Q: The target is a cyclic nucleotide-binding domain-containing protein from Nocardioides.

Target sequence: MAADPEIVEALGRTDLFSGLGRKHLTAIASQARLVHHAEGKDITEQGGGAAGFHLIKEGNASVHVNGQDRPGLGPGDYFGEISMIDGQPRSATVHAETEMTTISIPSWSFHPILEEEPEVAKVLLKVLCARLRAVESAR

Starting minibinder sequence: GITAKELKKLIRARMMELYNEYVEIEEKDLKKADELKDMAYDVFASFDKVLNALGGRNDEATEEELKAFEKAKAKYEKAKAKAEKILEEIAAAQ

The two are predicted to dock like this:
Amino acid sequence: MAADPEIVEALGRTDLFSGLGRKHLTAIASQARLVHHAEGKDITEQGGGAAGFHLIKEGNASVHVNGQDRPGLGPGDYFGEISMIDGQPRSATVHAETEMTTISIPSWSFHPILEEEPEVAKVLLKVLCARLRAVESAR
Amino acid sequence: GITAKELKKLIRARMMELYNEYVEIEEKDLKKADELKDMAYDVFASFDKVLNALGGRNDEATEEELKAFEKAKAKYEKAKAKAEKILEEIAAAQ
């Protein structure tokens, strides 16, 4: 199934996927769907099987972890990438502060790409290493 | 018998079929999608448990794994039937 070019471009603009070539971006985008969320709904990864990646196309969200607020999210921001990669449920609650549209990728549809395309895994590891190095340098 | 690899492909195909219908419903009628959401997500969670148990193996699926698959498949059939009914209702209202 052909991927939506707009979704391919949006994913490629994220730091997470920006190191991937068009072949891999297209494969990932083919697993994505546009999902609508009503204002006031929690965008949660309930039930493990809904674990996944969400890139905000429209709208704004708040983030809460164990009762602590985190910086809000808006268009171009994403969440759930760790859950997408490792399949574990998230402890964070992401709450729609407005009506929202996300580009969403379920973890179970992403995993075959990781299993079959080691170049994708290498790119993701570099992003995660860069994040770890950023945390270390901020001390 | 069926191998773990073959069973995972079957599971993922079913999950994607239900997910595509859920997303279609959500695009057309948010309230009806909300009615299906818990049932669909239960299916995804149930199948995901089977996928995790199968892991990266190429050997045959165990009897326990096949039983877990059948239980998840039963939930899938119910959720799929509800999704199809909702899509029919949406089509009839257009």

A: However plausible they look, all the structures and binding effects here are computed, not measured.

Q: What does V23I do in the binder's first helix?

A: It gives a predicted gain and becomes the template. Valine lies against the target's R33, while isoleucine also reaches the neighbouring strand residue V35, so its extra carbon may add useful hydrophobic contact. The binder's R12 also picks up a hydrogen bond to the backbone of target W108.

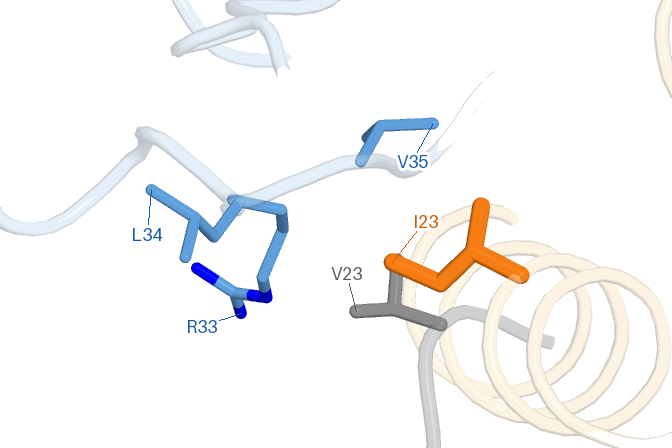
V23I beside target R33, L34 and V35, with the old side chain gray, the new one orange and target residues blue. In every panel, a dashed line is a polar contact in that particular model; the text counts only contacts that most of the models share.

Q: What about I23Y together with L51G in the second helix?

A: The predicted loss is large, so the template stays. I23 rests on target R33 and V35, and L51 only grazes target W108, but the variant has no reliable docking arrangement. Tyrosine may be too bulky, or glycine may destabilize the helix; the pair does not separate these possibilities.

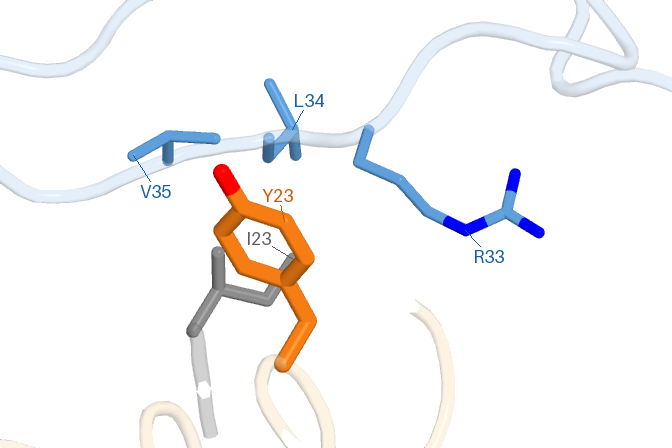
I23Y near target R33, L34 and V35.

Q: And R12L, in the first helix?

A: That brings a large predicted loss. Arginine hydrogen-bonds to the target's W108 backbone, leans on P112 and forms a salt bridge with E115. With leucine, the binder cannot be placed confidently, probably because this shorter, nonpolar side chain can make neither polar interaction.

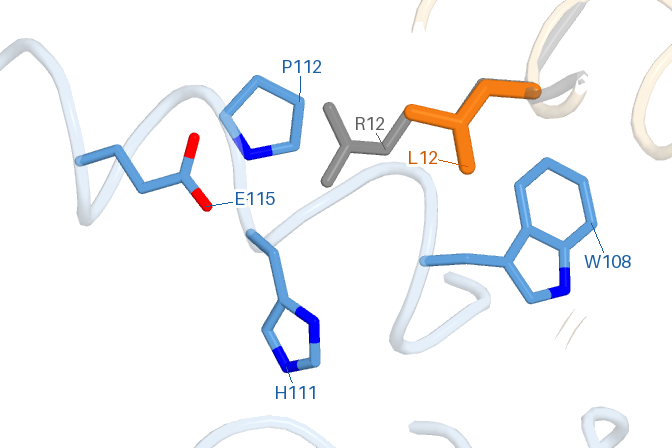
R12L laid onto the earlier design's pose, with target W108, H111, P112 and E115.

Q: How does Y41E fare in the second helix?

A: Predicted binding is essentially unchanged, and the mutation is not kept. Tyrosine has no persistent partner in this template, whereas glutamate touches the target's loop at G47. Binder K8 also gains a salt bridge to target E115, but these additions bring no net benefit.

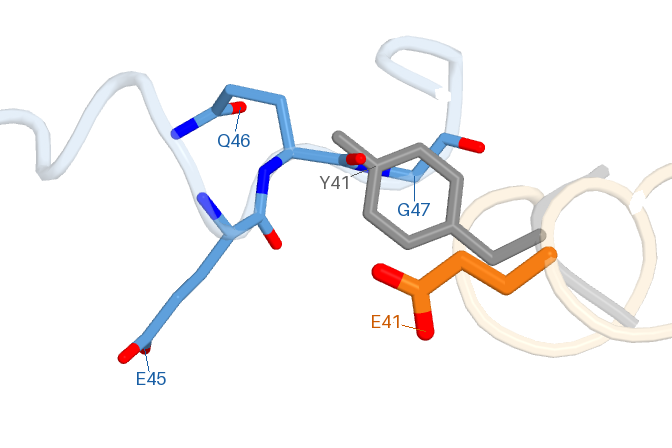
Y41E beside target E45, Q46 and G47.

Q: What happens with E26T and N52K, one in each helix?

A: Together they yield a predicted gain, and both enter the template. E26 only brushes target V35 and H36, while threonine settles against H36. N52 has no steady partner, but the longer lysine donates a hydrogen bond to the backbone of target G87. Binder E27 and L30 also gain contact with target H36, and L30 with H37, although R12 loses its salt bridge. Either mutation, or both, could be responsible.

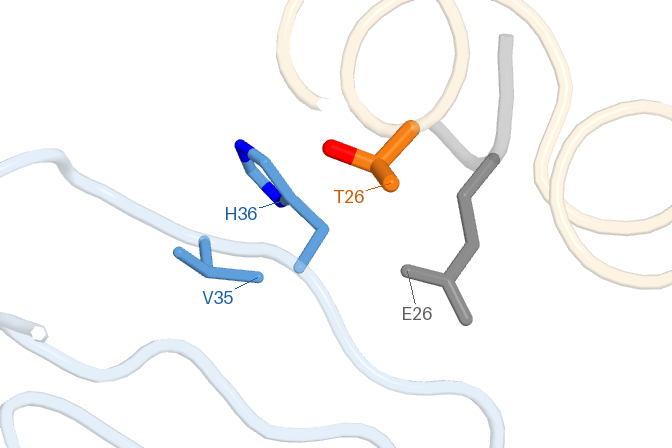
E26T next to target V35 and H36.

Q: What about the neighbouring mutation E27R?

A: A large loss is predicted. Arginine keeps glutamate's contact with target H36 and adds a hydrogen bond to the L34 backbone, but the binder shifts. Its F44 meets target W108, while its T26 leaves H36 and its L30 leaves H37 and E99. The new bond seems a poor trade for that packing.

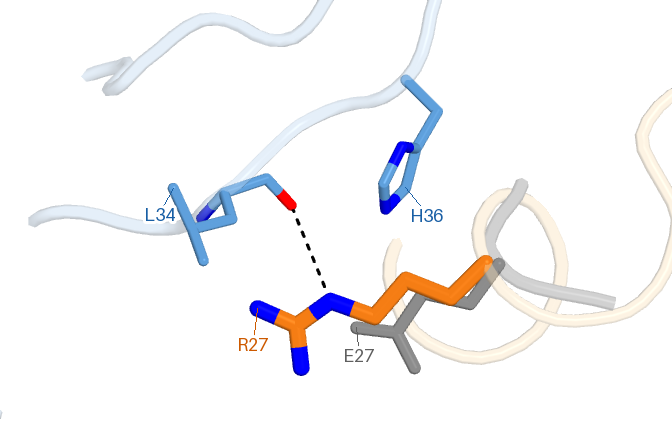
E27R with target L34 and H36.

Q: And M15E with M16I, in the first helix?

A: This variant suffers a large predicted loss. Both methionines lie against target W108, and without them no dependable binding mode emerges. Flexible, nonpolar methionine suits a tryptophan ring, so the charge of glutamate or the stiffer shape of isoleucine could be to blame.

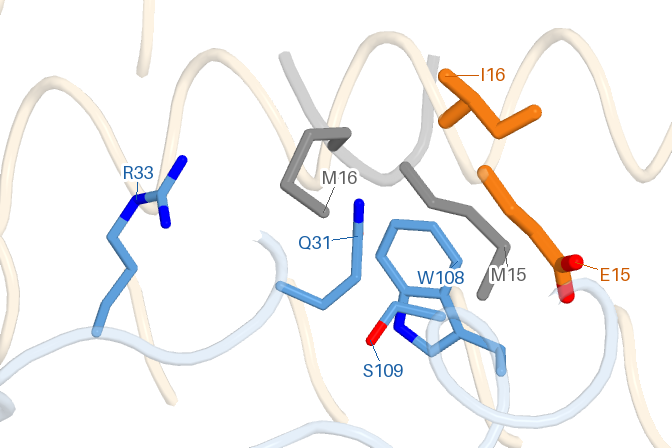
M15E and M16I near target Q31, R33, W108 and S109.

Q: How do Y41M and K52L do together?

A: They produce a predicted loss. Methionine preserves the contact that tyrosine now makes with target A50, but leucine cannot replace lysine's hydrogen bond to target G87. Binder L30 also loses target H37, while R12 regains its salt bridge. The missing hydrogen bond is a plausible cause, though neither mutation is isolated.

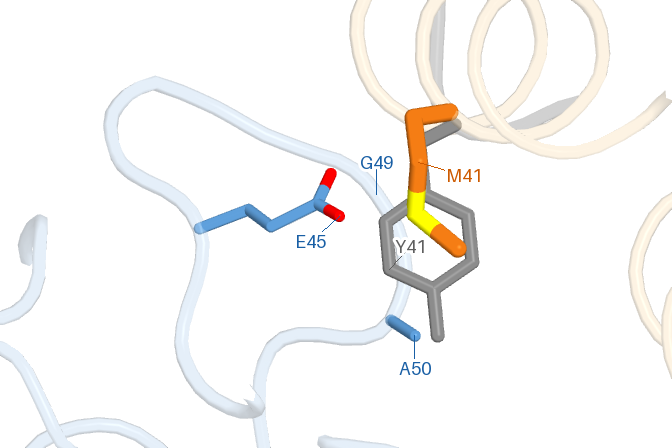
Y41M beside target E45, G49 and A50.

Q: What does Y19K do in the first helix?

A: It causes a large predicted loss. Tyrosine's ring nestles among target R33, P106 and W108, and with lysine the binder's placement becomes uncertain. A thin, charged chain probably cannot stand in for that broad surface.

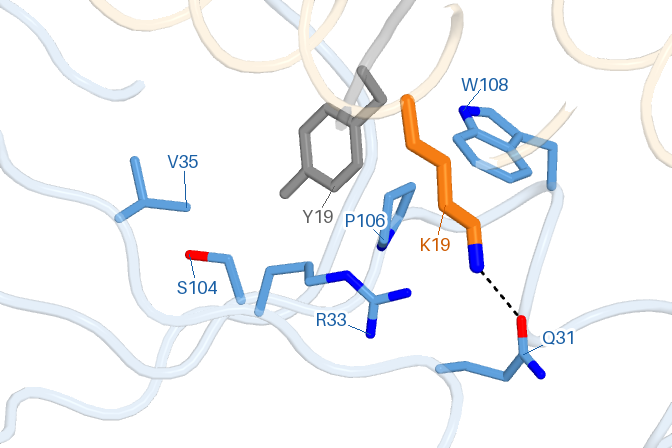
Y19K among target R33, P106, W108 and nearby residues.

Q: And Y19I?

A: Again the predicted loss is large, with no trustworthy pose. Isoleucine is hydrophobic but short and branched, which suggests that spanning target R33, P106 and W108 takes tyrosine's reach or flat shape.

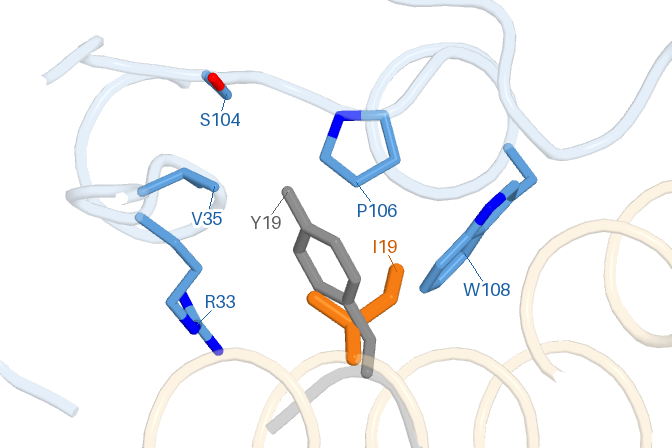
Y19I laid onto the earlier design's pose, near target R33, P106 and W108.

Q: What comes of I23T?

A: The result is a large predicted gain, and T23 joins the template. Threonine touches target R33 and V35 just as isoleucine does, and binder F44 gains contact with target W108. A small, branched, partly polar residue may fit better beside the arginine, but the contacts do not explain so big an effect.

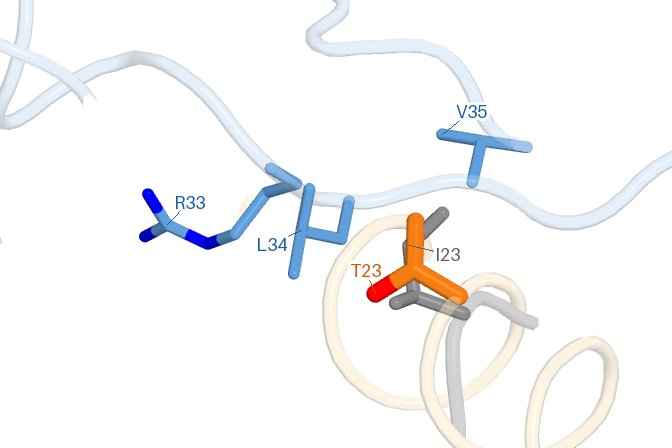
I23T beside target R33, L34 and V35.

Q: What about T23Q with F44G?

A: The pair leads to a large predicted loss and no credible docking. Glutamine is longer than the threonine resting on target R33 and V35. Glycine removes the second-helix ring that meets target W108 and may also loosen that helix. Either could account for the result.

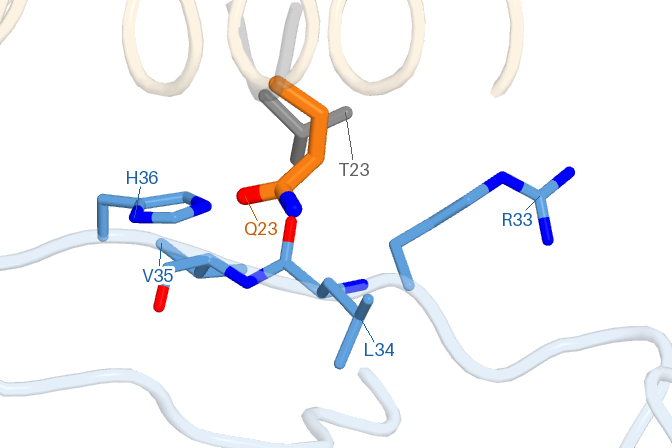
T23Q laid onto the earlier design's pose, with target R33, L34, V35 and H36.

Q: And K8V, early in the first helix?

A: It is about neutral for predicted binding, and K8 is retained. Neither lysine nor valine holds a steady contact with the target here, so the position appears peripheral.

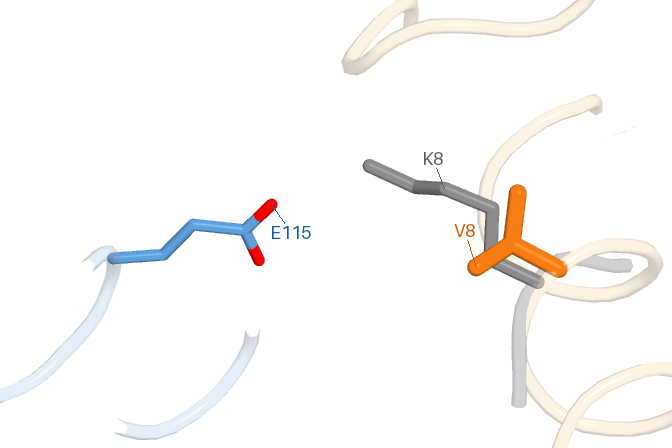
K8V with target E115.

Q: How does Y19Q fare?

A: It shows a large predicted loss. Glutamine still touches target W108, but tyrosine's contacts with R33 and P106 disappear and the binder moves. A polar amide seems unable to fill the ring's space.

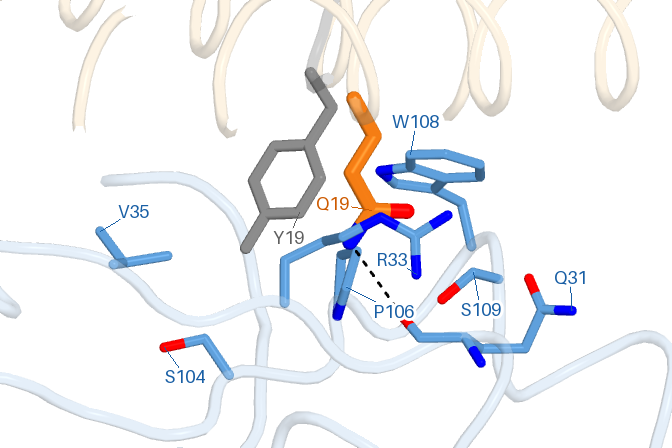
Y19Q near target R33, P106, W108 and surrounding residues.

Q: What about L30I, at the start of the second helix?

A: Predicted binding hardly changes, and the template keeps leucine. Isoleucine maintains the packing against target H36, H37 and A38 but gives up E99, suggesting that this last contact matters little.

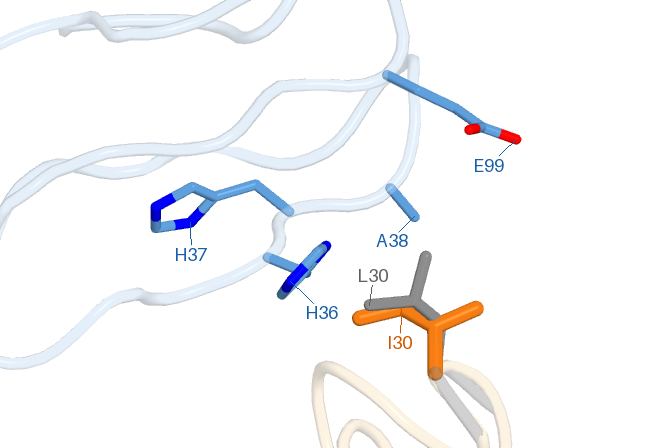
L30I against target H36, H37, A38 and E99.

Q: And Y19F combined with T26A?

A: The variant has a large predicted loss and no well-defined position on the target. Phenylalanine keeps the ring that lies on target R33, P106 and W108, but lacks the hydroxyl. T26 by now both touches target H36 and hydrogen-bonds to its backbone, and alanine has no side-chain hydroxyl for that bond. Since both change at once, phenylalanine alone cannot be judged.

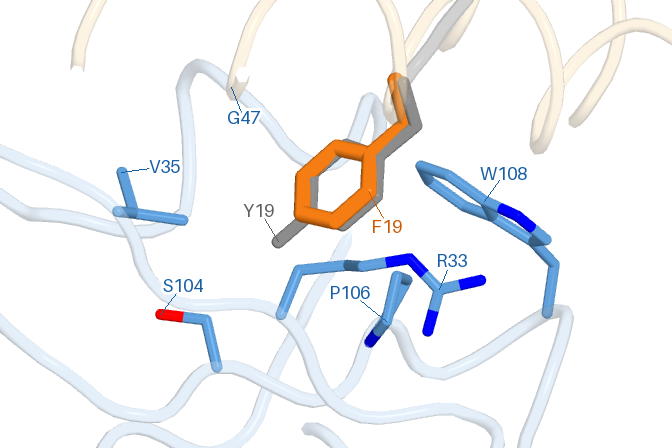
Y19F near target R33, P106, W108 and their neighbours.

Q: Which design comes out best overall?

A: It is the template carrying V23T, E26T and N52K, which has a confidently modelled interface and a large predicted gain over the start.

Final sequence: GITAKELKKLIRARMMELYNEYTEITEKDLKKADELKDMAYDVFASFDKVLKALGGRNDEATEEELKAFEKAKAKYEKAKAKAEKILEEIAAAQ

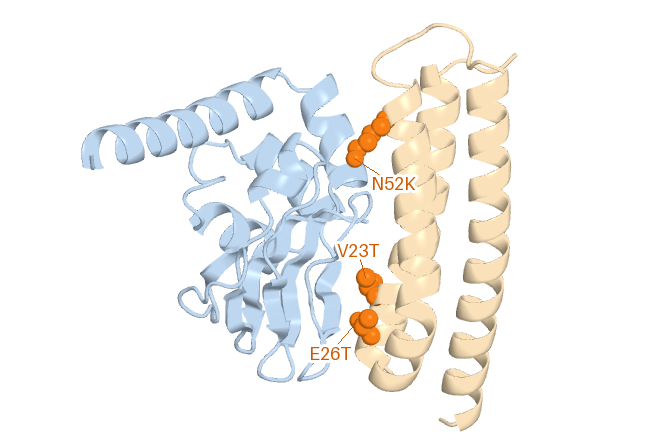
The whole final complex, with the target pale blue, the binder pale orange and side chains that differ from the start as orange spheres.

Q: What does this target want from a binder?

A: The predictions favor nonpolar and aromatic cover around target W108, supplied by binder M15, M16, F44 and Y19, whose ring also spans target R33 and P106. Along the target's strand, they favor compact residues: threonine at binder position 23 against R33 and V35, and T26 at H36, flanked by E27 and either leucine or isoleucine at 30.

Arginine is preferred at binder position 12, where it reaches the target's W108 backbone. Lysine at 52 reaches the G87 backbone, though its benefit is seen only together with T26. The final model also links binder N20 to target R33, D34 to K41, and K37 to the D42 backbone, but these positions are never varied. Binder positions 8 and 41 look more tolerant.

The predictions argue against non-aromatic residues at 19, leucine at 12 and arginine at 27. Less certainly, because the evidence comes from paired mutations, they also disfavor long or bulky side chains at 23, glycine in the second helix and replacing the methionines at 15 and 16.